The surface this binder covers is largely helical, with nonpolar side chains lying among polar and acidic ones. It belongs to a Corynebacterium toxin of the death-on-curing family, part of a type II toxin-antitoxin system.

Target sequence: MTVRLTVDHLILINNDLEDCRHQVTGRGDLEGALESVFATFGGQDLYPSLIAKAAALLEKIALIHGFFDGNKRTSWYAFVTFLDLNGINLCEESTGYQDDLVVNLVEKKISRDDVERWVEDNLVEPRKK

Starting nanobody: QVQLQESGGGLVQAGGSLRLSCAASGSLLRAYRMDWDRQAPGKQRELVATITLHRRPKYADSVKGRFTISRDNAKNTVYLQMNSLKPEDTAVYYCNAKVLLPDGGTGDYWGQGTQVTVSS

Structure prediction before any mutation:
């Protein structure tokens, strides 16, 4: 069963960020963004894999601006947390905030597919299914 | 759901080192924050070190440069390496885990504590 993040989880992540004002400015927007990761179209998941869902989560939380500050960092750590809770383990040196990746995604210089590829390239050795 | 047990405390001379361990009965992968706190006799409990989901350690000013917090998820264990110990470090040290729960809530779990005594 897929473990989902809640707005309260995002708030906890944001509250832990350094050098930022910790304030929710769009709770409903955050709820909608989180729910949309699991949306279906024509009876099929819009984001069909855990890695696709994680990439969608990263993009949506960074862009929705549901926090006063730290939206990109919150989106990153939500992404890492989602992967980890669902058994997809990034190598340790890749779990830290990847500023260029997130900025390029937000600015549309890379796609969610590029984020998915990044995840695949940065896994700790994959476990058998 | 998570049970924590500290170990590694003891008596040590000033300038010495100890390594505290905090073993968890369940996975620490859902712990968004792990703390070491301490409480000396007659004093309030104080935060000593913290480590978060993104693994950034933070330390009380009184221990910066001397103490290092780390975690080993394969062993479900958090460590506190304490170097250059001073008599002022004498206290009971407590491990704390703040955990994400599947239903959107959080859990807050404490260990029983381990005594550290630093003699002059």
């Amino acid at each position: 069963m897929t473990v989902r993040l809640t707005v309260d989880h995002l708030i906890l992540i944001n509250n832990d960020l350094e050098d930022c004002r910790h304030q929710v400015t769009g709770r409903g927007d955050l709820e909608g963004a989180l729910e949309s990761v699991f949306a279906t179209f024509g009876g099929q998941d819009l984001y069909p894999s855990l890695i696709a869902k994680a990439a969608a989560l990263l993009e949506k939380i960074a862009l929705i601006h549901g926090f006063f500050d730290g939206n990109k960092r919150t989106s990153w750590y939500a992404f890492v947390t989602f992967l980890d809770l669902n058994g997809i383990n990034l190598c340790e040196e890749s779990t830290g905030y990847q500023d260029d990746l997130v900025v390029n995604l937000v600015e549309k210089k890379i796609s969610r597919d590029d984020v998915e590829r990044w995840v695949e390239d940065n896994l700790v050795e994959p476990r058998k299914k | 759901q998570v049970q924590l047990q500290e170990s590694g405390g003891g008596l040590v001379q000033a300038g010495g080192s100890l390594r505290l361990s905090c073993a968890a009965s369940g996975s620490l992968l859902r712990a968004y924050r792990m703390d070491w706190d301490r409480q000396a006799p007659g004093k309030q409990r104080e935060l000593v070190a913290t480590i978060t989901l993104h693994r950034r350690p933070k330390y009380a000013d009184s221990v910066k440069g001397r103490f290092t917090i780390s975690r080993d998820n394969a062993k479900n264990t958090v460590y506190l390496q304490m170097n250059s110990l001073k008599p002022e470090d004498t206290a009971v040290y407590y491990c704390n885990a703040k955990v994400l729960l599947p239903d959107g809530g959080t859990g807050d779990y404490w260990g029983q504590g381990t005594q550290v005594t630093v003699s002059s």

All structures and binding effects described here are computed, and none is measured. Numbering runs sequentially along each chain, without an antibody scheme. Substitutions fall in the nanobody's binding loops, CDR1 to CDR3, and each variant is compared with the parent sequence, the best design so far. The starting nanobody cannot be placed reliably on the toxin, so its contacts are unknown.

## Variant 1

True or false: Leu100Arg/Gly104Asp, in CDR3, changes binding very little.

Prediction: False; binding deteriorates. Two charges replace a nonpolar side chain and a flexible glycine, and either change could be responsible.

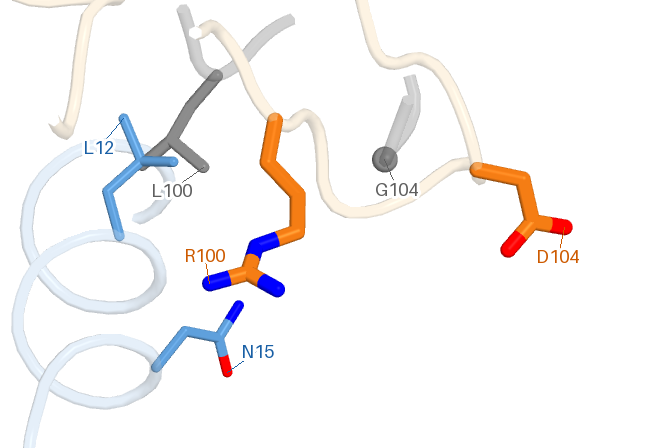
Leu100Arg/Gly104Asp with target Leu12 and Asn15; in close-ups, old side chains are gray, new ones orange and target residues blue. These views use one predicted model apiece and draw its polar contacts as dashes; some don't hold up in repeat predictions, and the text doesn't count them.

## Variant 2

How does Tyr32Phe/Gly104Thr, in CDR1 and CDR3, fare against the parent sequence?

Prediction: About equally. The placement remains uncertain, and removing a hydroxyl while adding a branched side chain gives no reason to change parents.

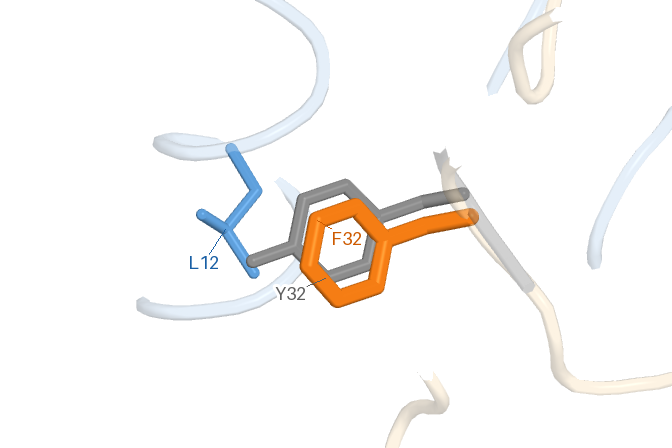
Tyr32Phe with target Leu12.

## Variant 3

Tyr32Trp/Leu53Lys/Leu100Ala/Gly105Val alters all three loops. How would you describe its impact on binding?

Prediction: Negative, most likely. Binder Leu100 is again replaced, but a larger ring, a new charge and a lost glycine are also possible causes.

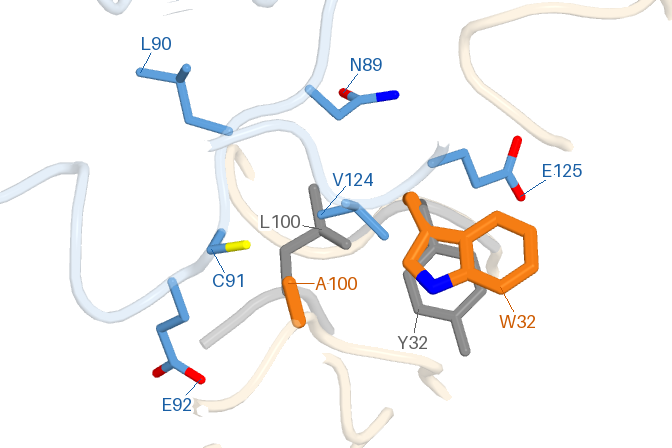
Leu100Ala and Tyr32Trp with target Asn89 to Glu92, Val124 and Glu125.

## Variant 4

Would Leu29Tyr/Arg55Glu/Leu100Arg/Gly104Ser, which includes a charge reversal in CDR2, be a gain or a loss?

Prediction: A loss. It shares Leu100Arg with variant 1, though there are no dependable contacts to explain the result.

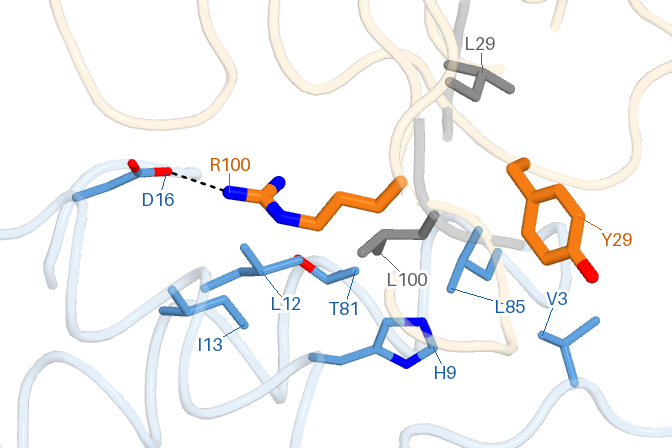
Leu100Arg and Leu29Tyr with target residues including Val3, His9, Leu12 and Leu85.

## Variant 5

True or false: Leu53Val/Leu100Pro, in CDR2 and CDR3, makes little difference to binding.

Prediction: False; binding weakens. Both positions stay nonpolar, so side-chain shape or proline's restriction of the backbone may matter.

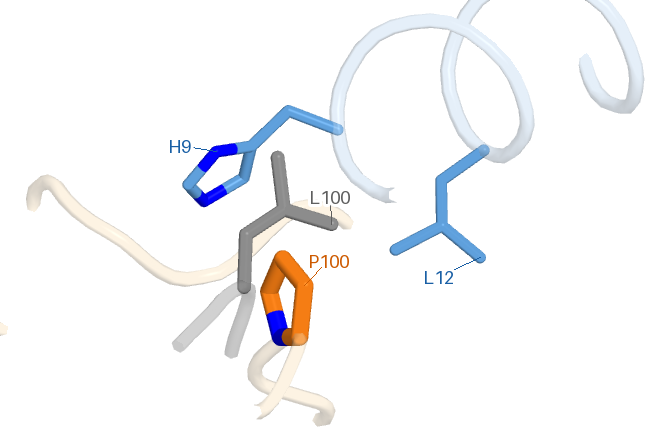
Leu100Pro with target His9 and Leu12.

## Variant 6

How does Leu29Ala/Leu100His, in CDR1 and CDR3, fare?

Prediction: It fares worse. Shortening one leucine and making another polar may leave less hydrophobic surface to bury against the toxin.

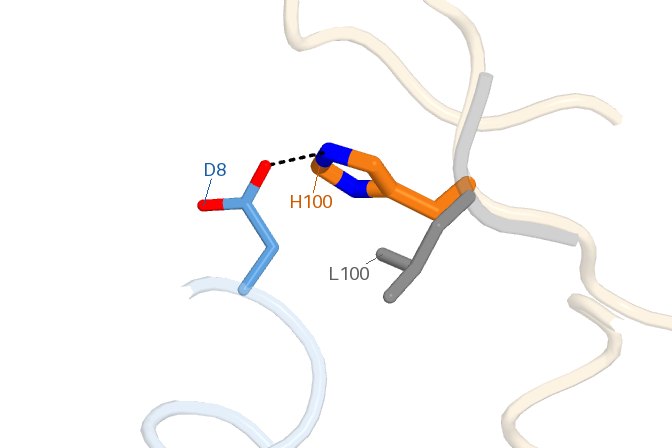
Leu100His with target Asp8.

## Variant 7

What impact does Thr52Leu/His54Glu/Leu101Ser/Thr106Ile, in CDR2 and CDR3, have on binding?

Prediction: Most likely a negative one. A new glutamate could be unwelcome near the toxin's acidic residues, but without a settled structure that is conjecture.

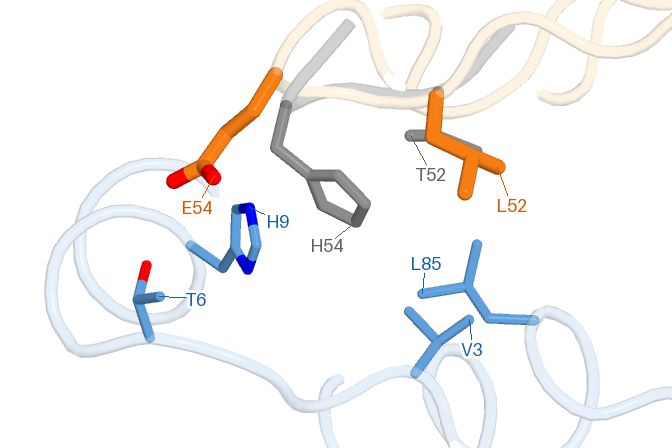
His54Glu and Thr52Leu with target Val3, Thr6, His9 and Leu85.

## Variant 8

Arg30Phe/His54Phe/Gly104Ser/Gly105Leu puts a hydrophobic side chain into each loop. Is that a gain or a loss?

Prediction: Neither one. Extra nonpolar surface does not settle the nanobody into place here, and the starting design remains the parent sequence.

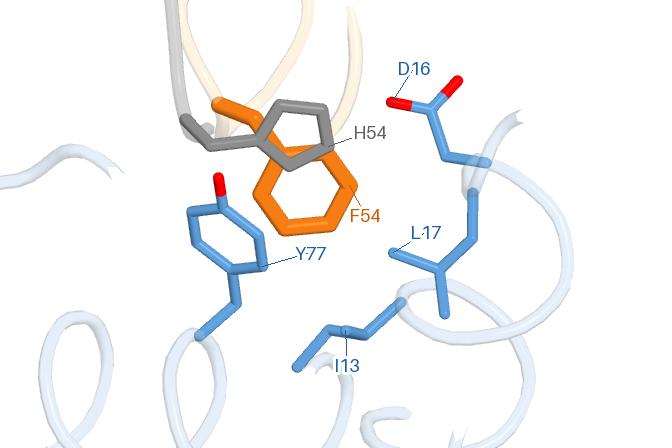
His54Phe with target Ile13, Asp16, Leu17 and Tyr77.

## Variant 9

True or false: Leu100Asp/Leu101Glu, which makes two CDR3 neighbours acidic, leaves binding much as it is.

Prediction: False; binding deteriorates. Adjacent carboxylates are costly to remove from water, which may discourage this loop from lying against the toxin.

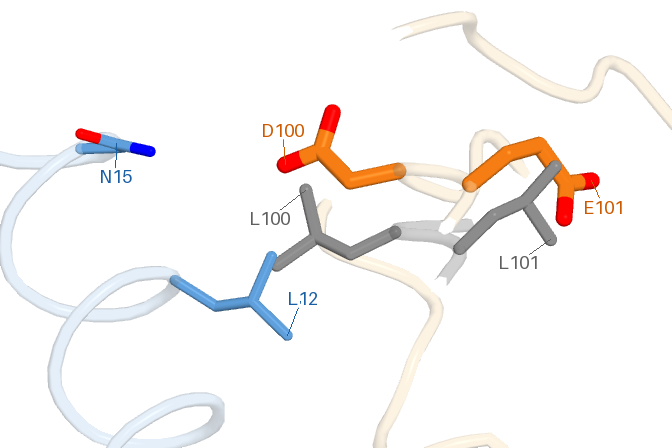
Leu100Asp/Leu101Glu with target Leu12 and Asn15.

## Variant 10

Leu53Arg/His54Tyr gives CDR2 a positive charge and a larger ring. How does it fare?

Prediction: It fares better, and becomes the parent sequence. The nanobody now has a credible position, with its Tyr54 resting against target Ile13, Asp16 and Tyr77 and its Arg53 grazing target Asp84 and Thr95. Ring packing and charge attraction could both help, but their effects cannot be separated.

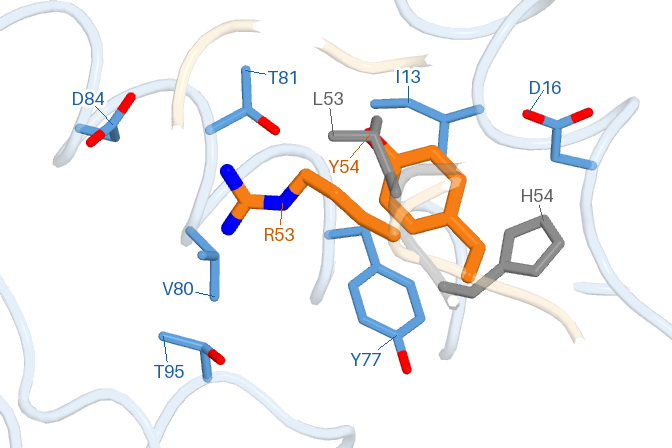
Leu53Arg/His54Tyr with target residues including Ile13, Asp16, Tyr77, Asp84 and Thr95.

## Variant 11

Leu29Ile/Leu100Glu replaces one leucine lying against target Asp84 and another against target His9 and Thr81. How would you describe the impact?

Prediction: Strongly negative, most likely. The nanobody loses its defined position. Putting a charge where Leu100 packs seems the harsher change, although isoleucine's different branching may contribute.

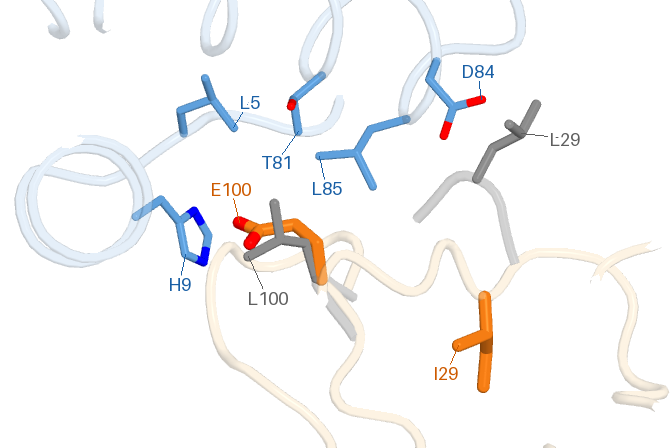
Leu29Ile/Leu100Glu with target Leu5, His9, Thr81, Asp84 and Leu85.

## Variant 12

Binder Arg55 touches target Asp16 and Glu18 and hydrogen-bonds to the Asp16 backbone, while binder Leu101 just brushes target Val3. Would Arg55Gly/Leu101Phe be a gain or a loss?

Prediction: A loss, with the placement uncertain. Glycine has no side chain to reach this acidic patch, a plausible cause, though the bulkier phenylalanine may also interfere.

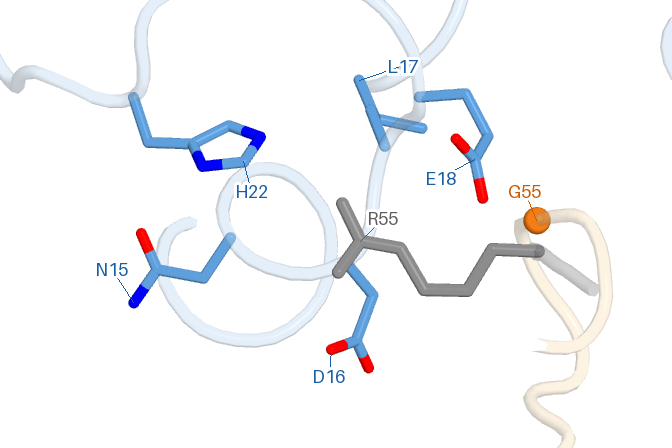
Arg55Gly with target Asn15 to Glu18 and His22.

## Variant 13

Binder Tyr54 meets target Ile13, Asp16 and Tyr77, and binder Leu100 meets His9 and Thr81. Binder Pro102 and Gly105 skim target Val3 and His9, respectively. True or false: Tyr54Val/Leu100Tyr/Pro102Phe/Gly105Thr changes binding very little.

Prediction: False; binding declines. No reliable arrangement emerges, perhaps because shrinking one packed side chain and enlarging another spoils the fit.

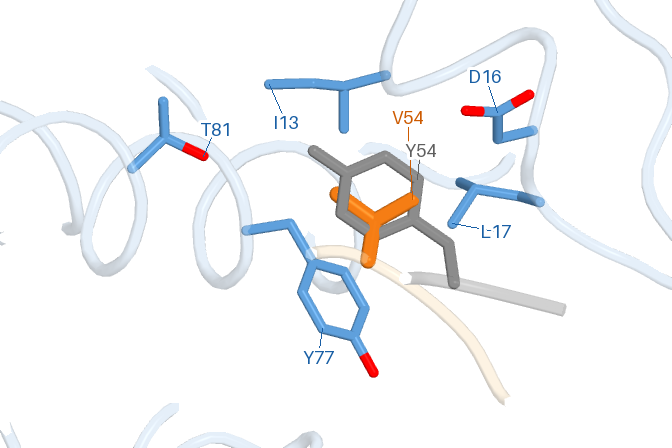
Tyr54Val with target Ile13, Asp16, Leu17, Tyr77 and Thr81.

## Variant 14

Leu28Phe/Tyr54His/Pro102Leu/Asp103Ser restores histidine where tyrosine contacts target Ile13, Asp16 and Tyr77. Binder Pro102 only grazes target Val3, and binder Leu28 and Asp103 have no steady partner. How does this variant fare?

Prediction: It fares far better, and all four substitutions pass into the parent sequence. The nanobody shifts, setting His54 against target Tyr77, Val80, Asp84 and Thr95. In CDR1, Leu29 gains packing with target Val3, Tyr32 with target Ile13, and Arg30 gains a hydrogen bond to the target Asp84 backbone. Binder Arg55 gives up its packing against Asp16, and binder Arg56 its salt bridge to Glu18.

The new Phe28, Leu102 and Ser103 make no lasting contact with the toxin. They may reshape the loops, and removing Asp103's charge may suit an acidic site, but no single substitution can take the credit.

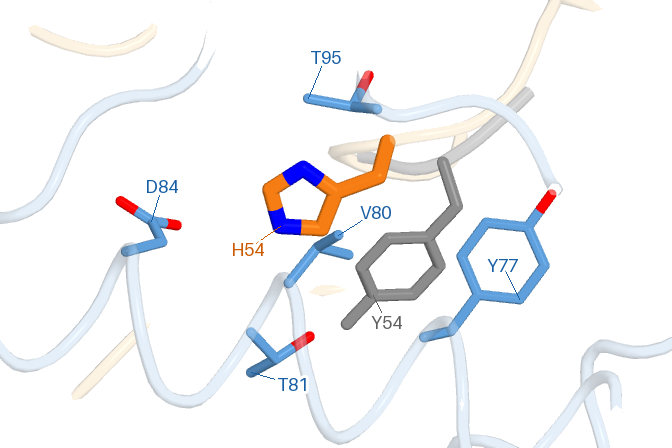
Tyr54His with target Tyr77, Val80, Thr81, Asp84 and Thr95.

## Variant 15

Target His9 packs against binder Leu100 and hydrogen-bonds with the backbone of binder Leu101. What is the impact of Leu100Ala/Leu101Phe?

Prediction: Very negative, most likely, and the complex is no longer well defined. Alanine may be too short to cover His9, while phenylalanine could displace the loop. Each has appeared in an earlier losing variant, so both remain suspects.

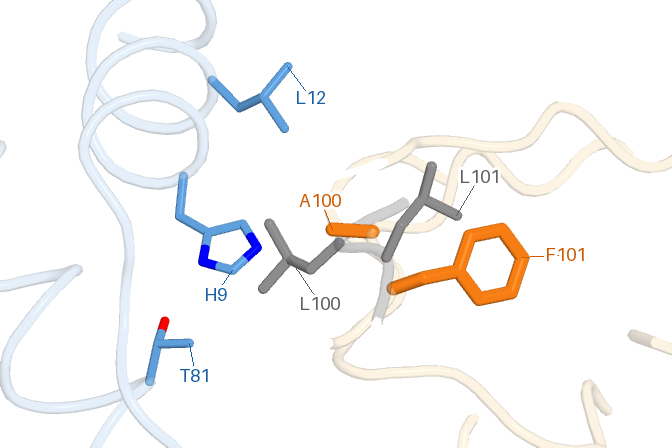
Leu100Ala/Leu101Phe with target His9, Leu12 and Thr81.

## Variant 16

Binder Leu29 touches target Val3, Tyr32 lies on target Leu12, Ile13 and Asp16, Arg53 forms a salt bridge with target Asp84, and Thr106 meets target His9 and Leu12. Is Leu29Gln/Tyr32Asp/Arg53Gly/Thr106Gly a gain or a loss?

Prediction: A large loss, leaving no trustworthy placement. All three loops probably lose useful contacts, and the new Asp32 may repel target Asp16.

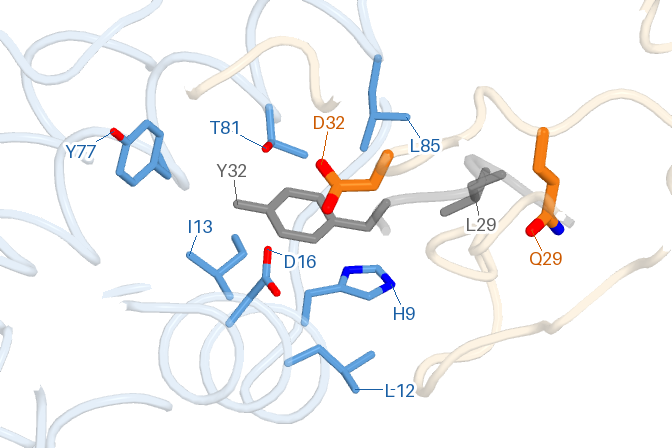
Tyr32Asp and Leu29Gln with target residues including Leu12, Ile13, Asp16 and Leu85.

## Variant 17

Binder Arg30 and Arg53 both form salt bridges with target Asp84. Binder His54 sits against Tyr77, Val80, Asp84 and Thr95, and binder Thr106 against His9 and Leu12. True or false: Arg30Gly/Arg53His/His54Tyr/Thr106Ile hardly changes binding.

Prediction: False; binding deteriorates sharply. Gly30 merely brushes target Leu85, while His53 touches target Thr81 and Asp84 and hydrogen-bonds to the latter. Tyr54 keeps only target Tyr77 and Thr95, Ile106 keeps both partners, and binder Thr52 loses its hold on target Asp16. Losing both salt bridges to Asp84 is a likely cause.

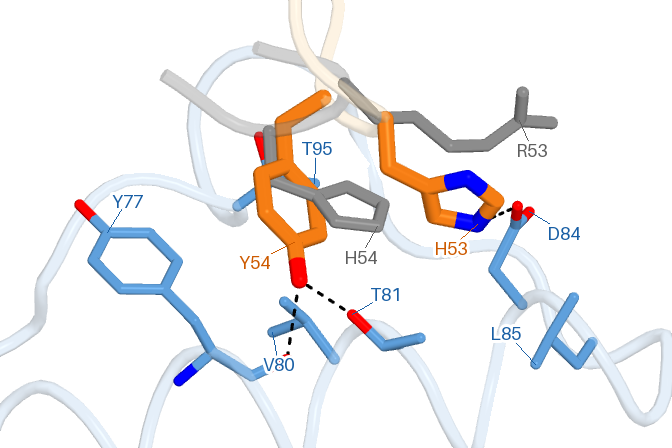
His54Tyr and Arg53His with target residues including Tyr77, Thr81, Asp84 and Thr95.

## Variant 18

Binder Arg30 and Arg55 engage target Asp84 and Asp16, respectively, each through a salt bridge and a hydrogen bond to the backbone. They also touch target Leu85 and Tyr77. How does Arg30Tyr/Arg55Gly fare?

Prediction: It fares far worse. Tyr30 hydrogen-bonds to Asp84 and rests on Leu85, but Gly55 has no steady partner. The nanobody shifts, parting its Thr52 from Asp16 and its His54 from Asp84. Neutral contacts apparently cannot make up for the two lost charge pairs.

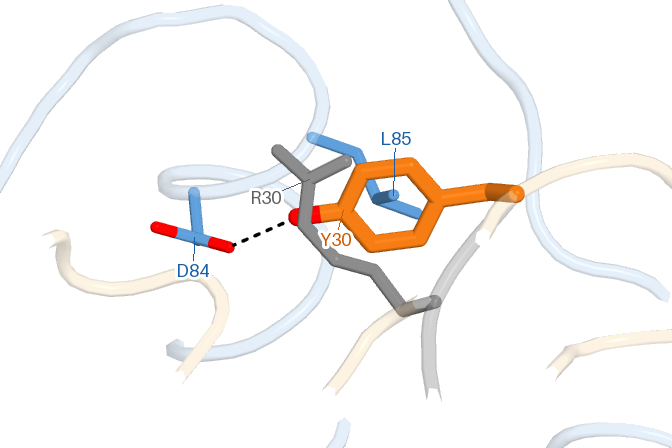
Arg30Tyr with target Asp84 and Leu85.

## What the predictions favor

The best design overall is variant 14, predicted to bind far better than the start. It carries Leu28Phe/Leu53Arg/Pro102Leu/Asp103Ser, with position 54 back at its original histidine.

Final sequence: QVQLQESGGGLVQAGGSLRLSCAASGSFLRAYRMDWDRQAPGKQRELVATITRHRRPKYADSVKGRFTISRDNAKNTVYLQMNSLKPEDTAVYYCNAKVLLLSGGTGDYWGQGTQVTVSS

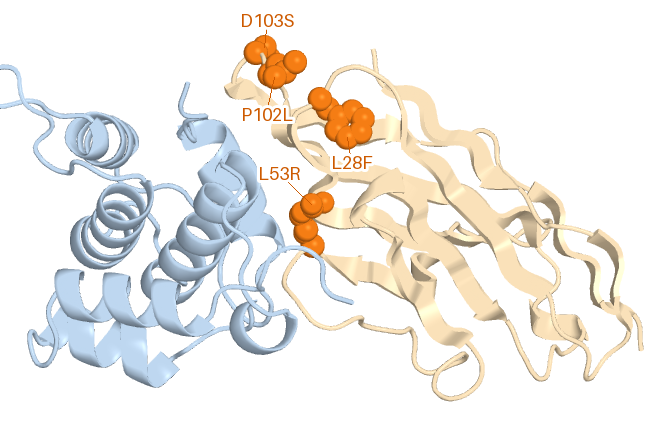
The whole final complex, with the target pale blue, the binder pale orange and side chains that differ from the start as orange spheres.

The predictions favor positive side chains facing the toxin's acids: binder Arg30 and Arg53 at target Asp84, binder Arg33 and Arg55 at target Asp16, and binder Lys58 at target Glu18. Binder Thr52 adds a hydrogen bond to Asp16.

They also favor well-fitted packing. On the binder, that means nonpolar Leu29 at target Val3, aromatic Tyr32 over target Leu12 and Ile13, and the compact His54 ring beside target Tyr77 and Val80. CDR3 holds target His9 through the side chains of Leu100 and Thr106 and the backbone of Leu101, Gly104 and Gly105.

Because substitutions always come in groups, these preferences are inferences. Still, every variant replacing binder Leu100 or Leu101 is predicted to bind worse. The predictions favor keeping both leucines, avoiding acidic side chains at the packing positions, and preserving the arginines that reach target Asp16 and Asp84.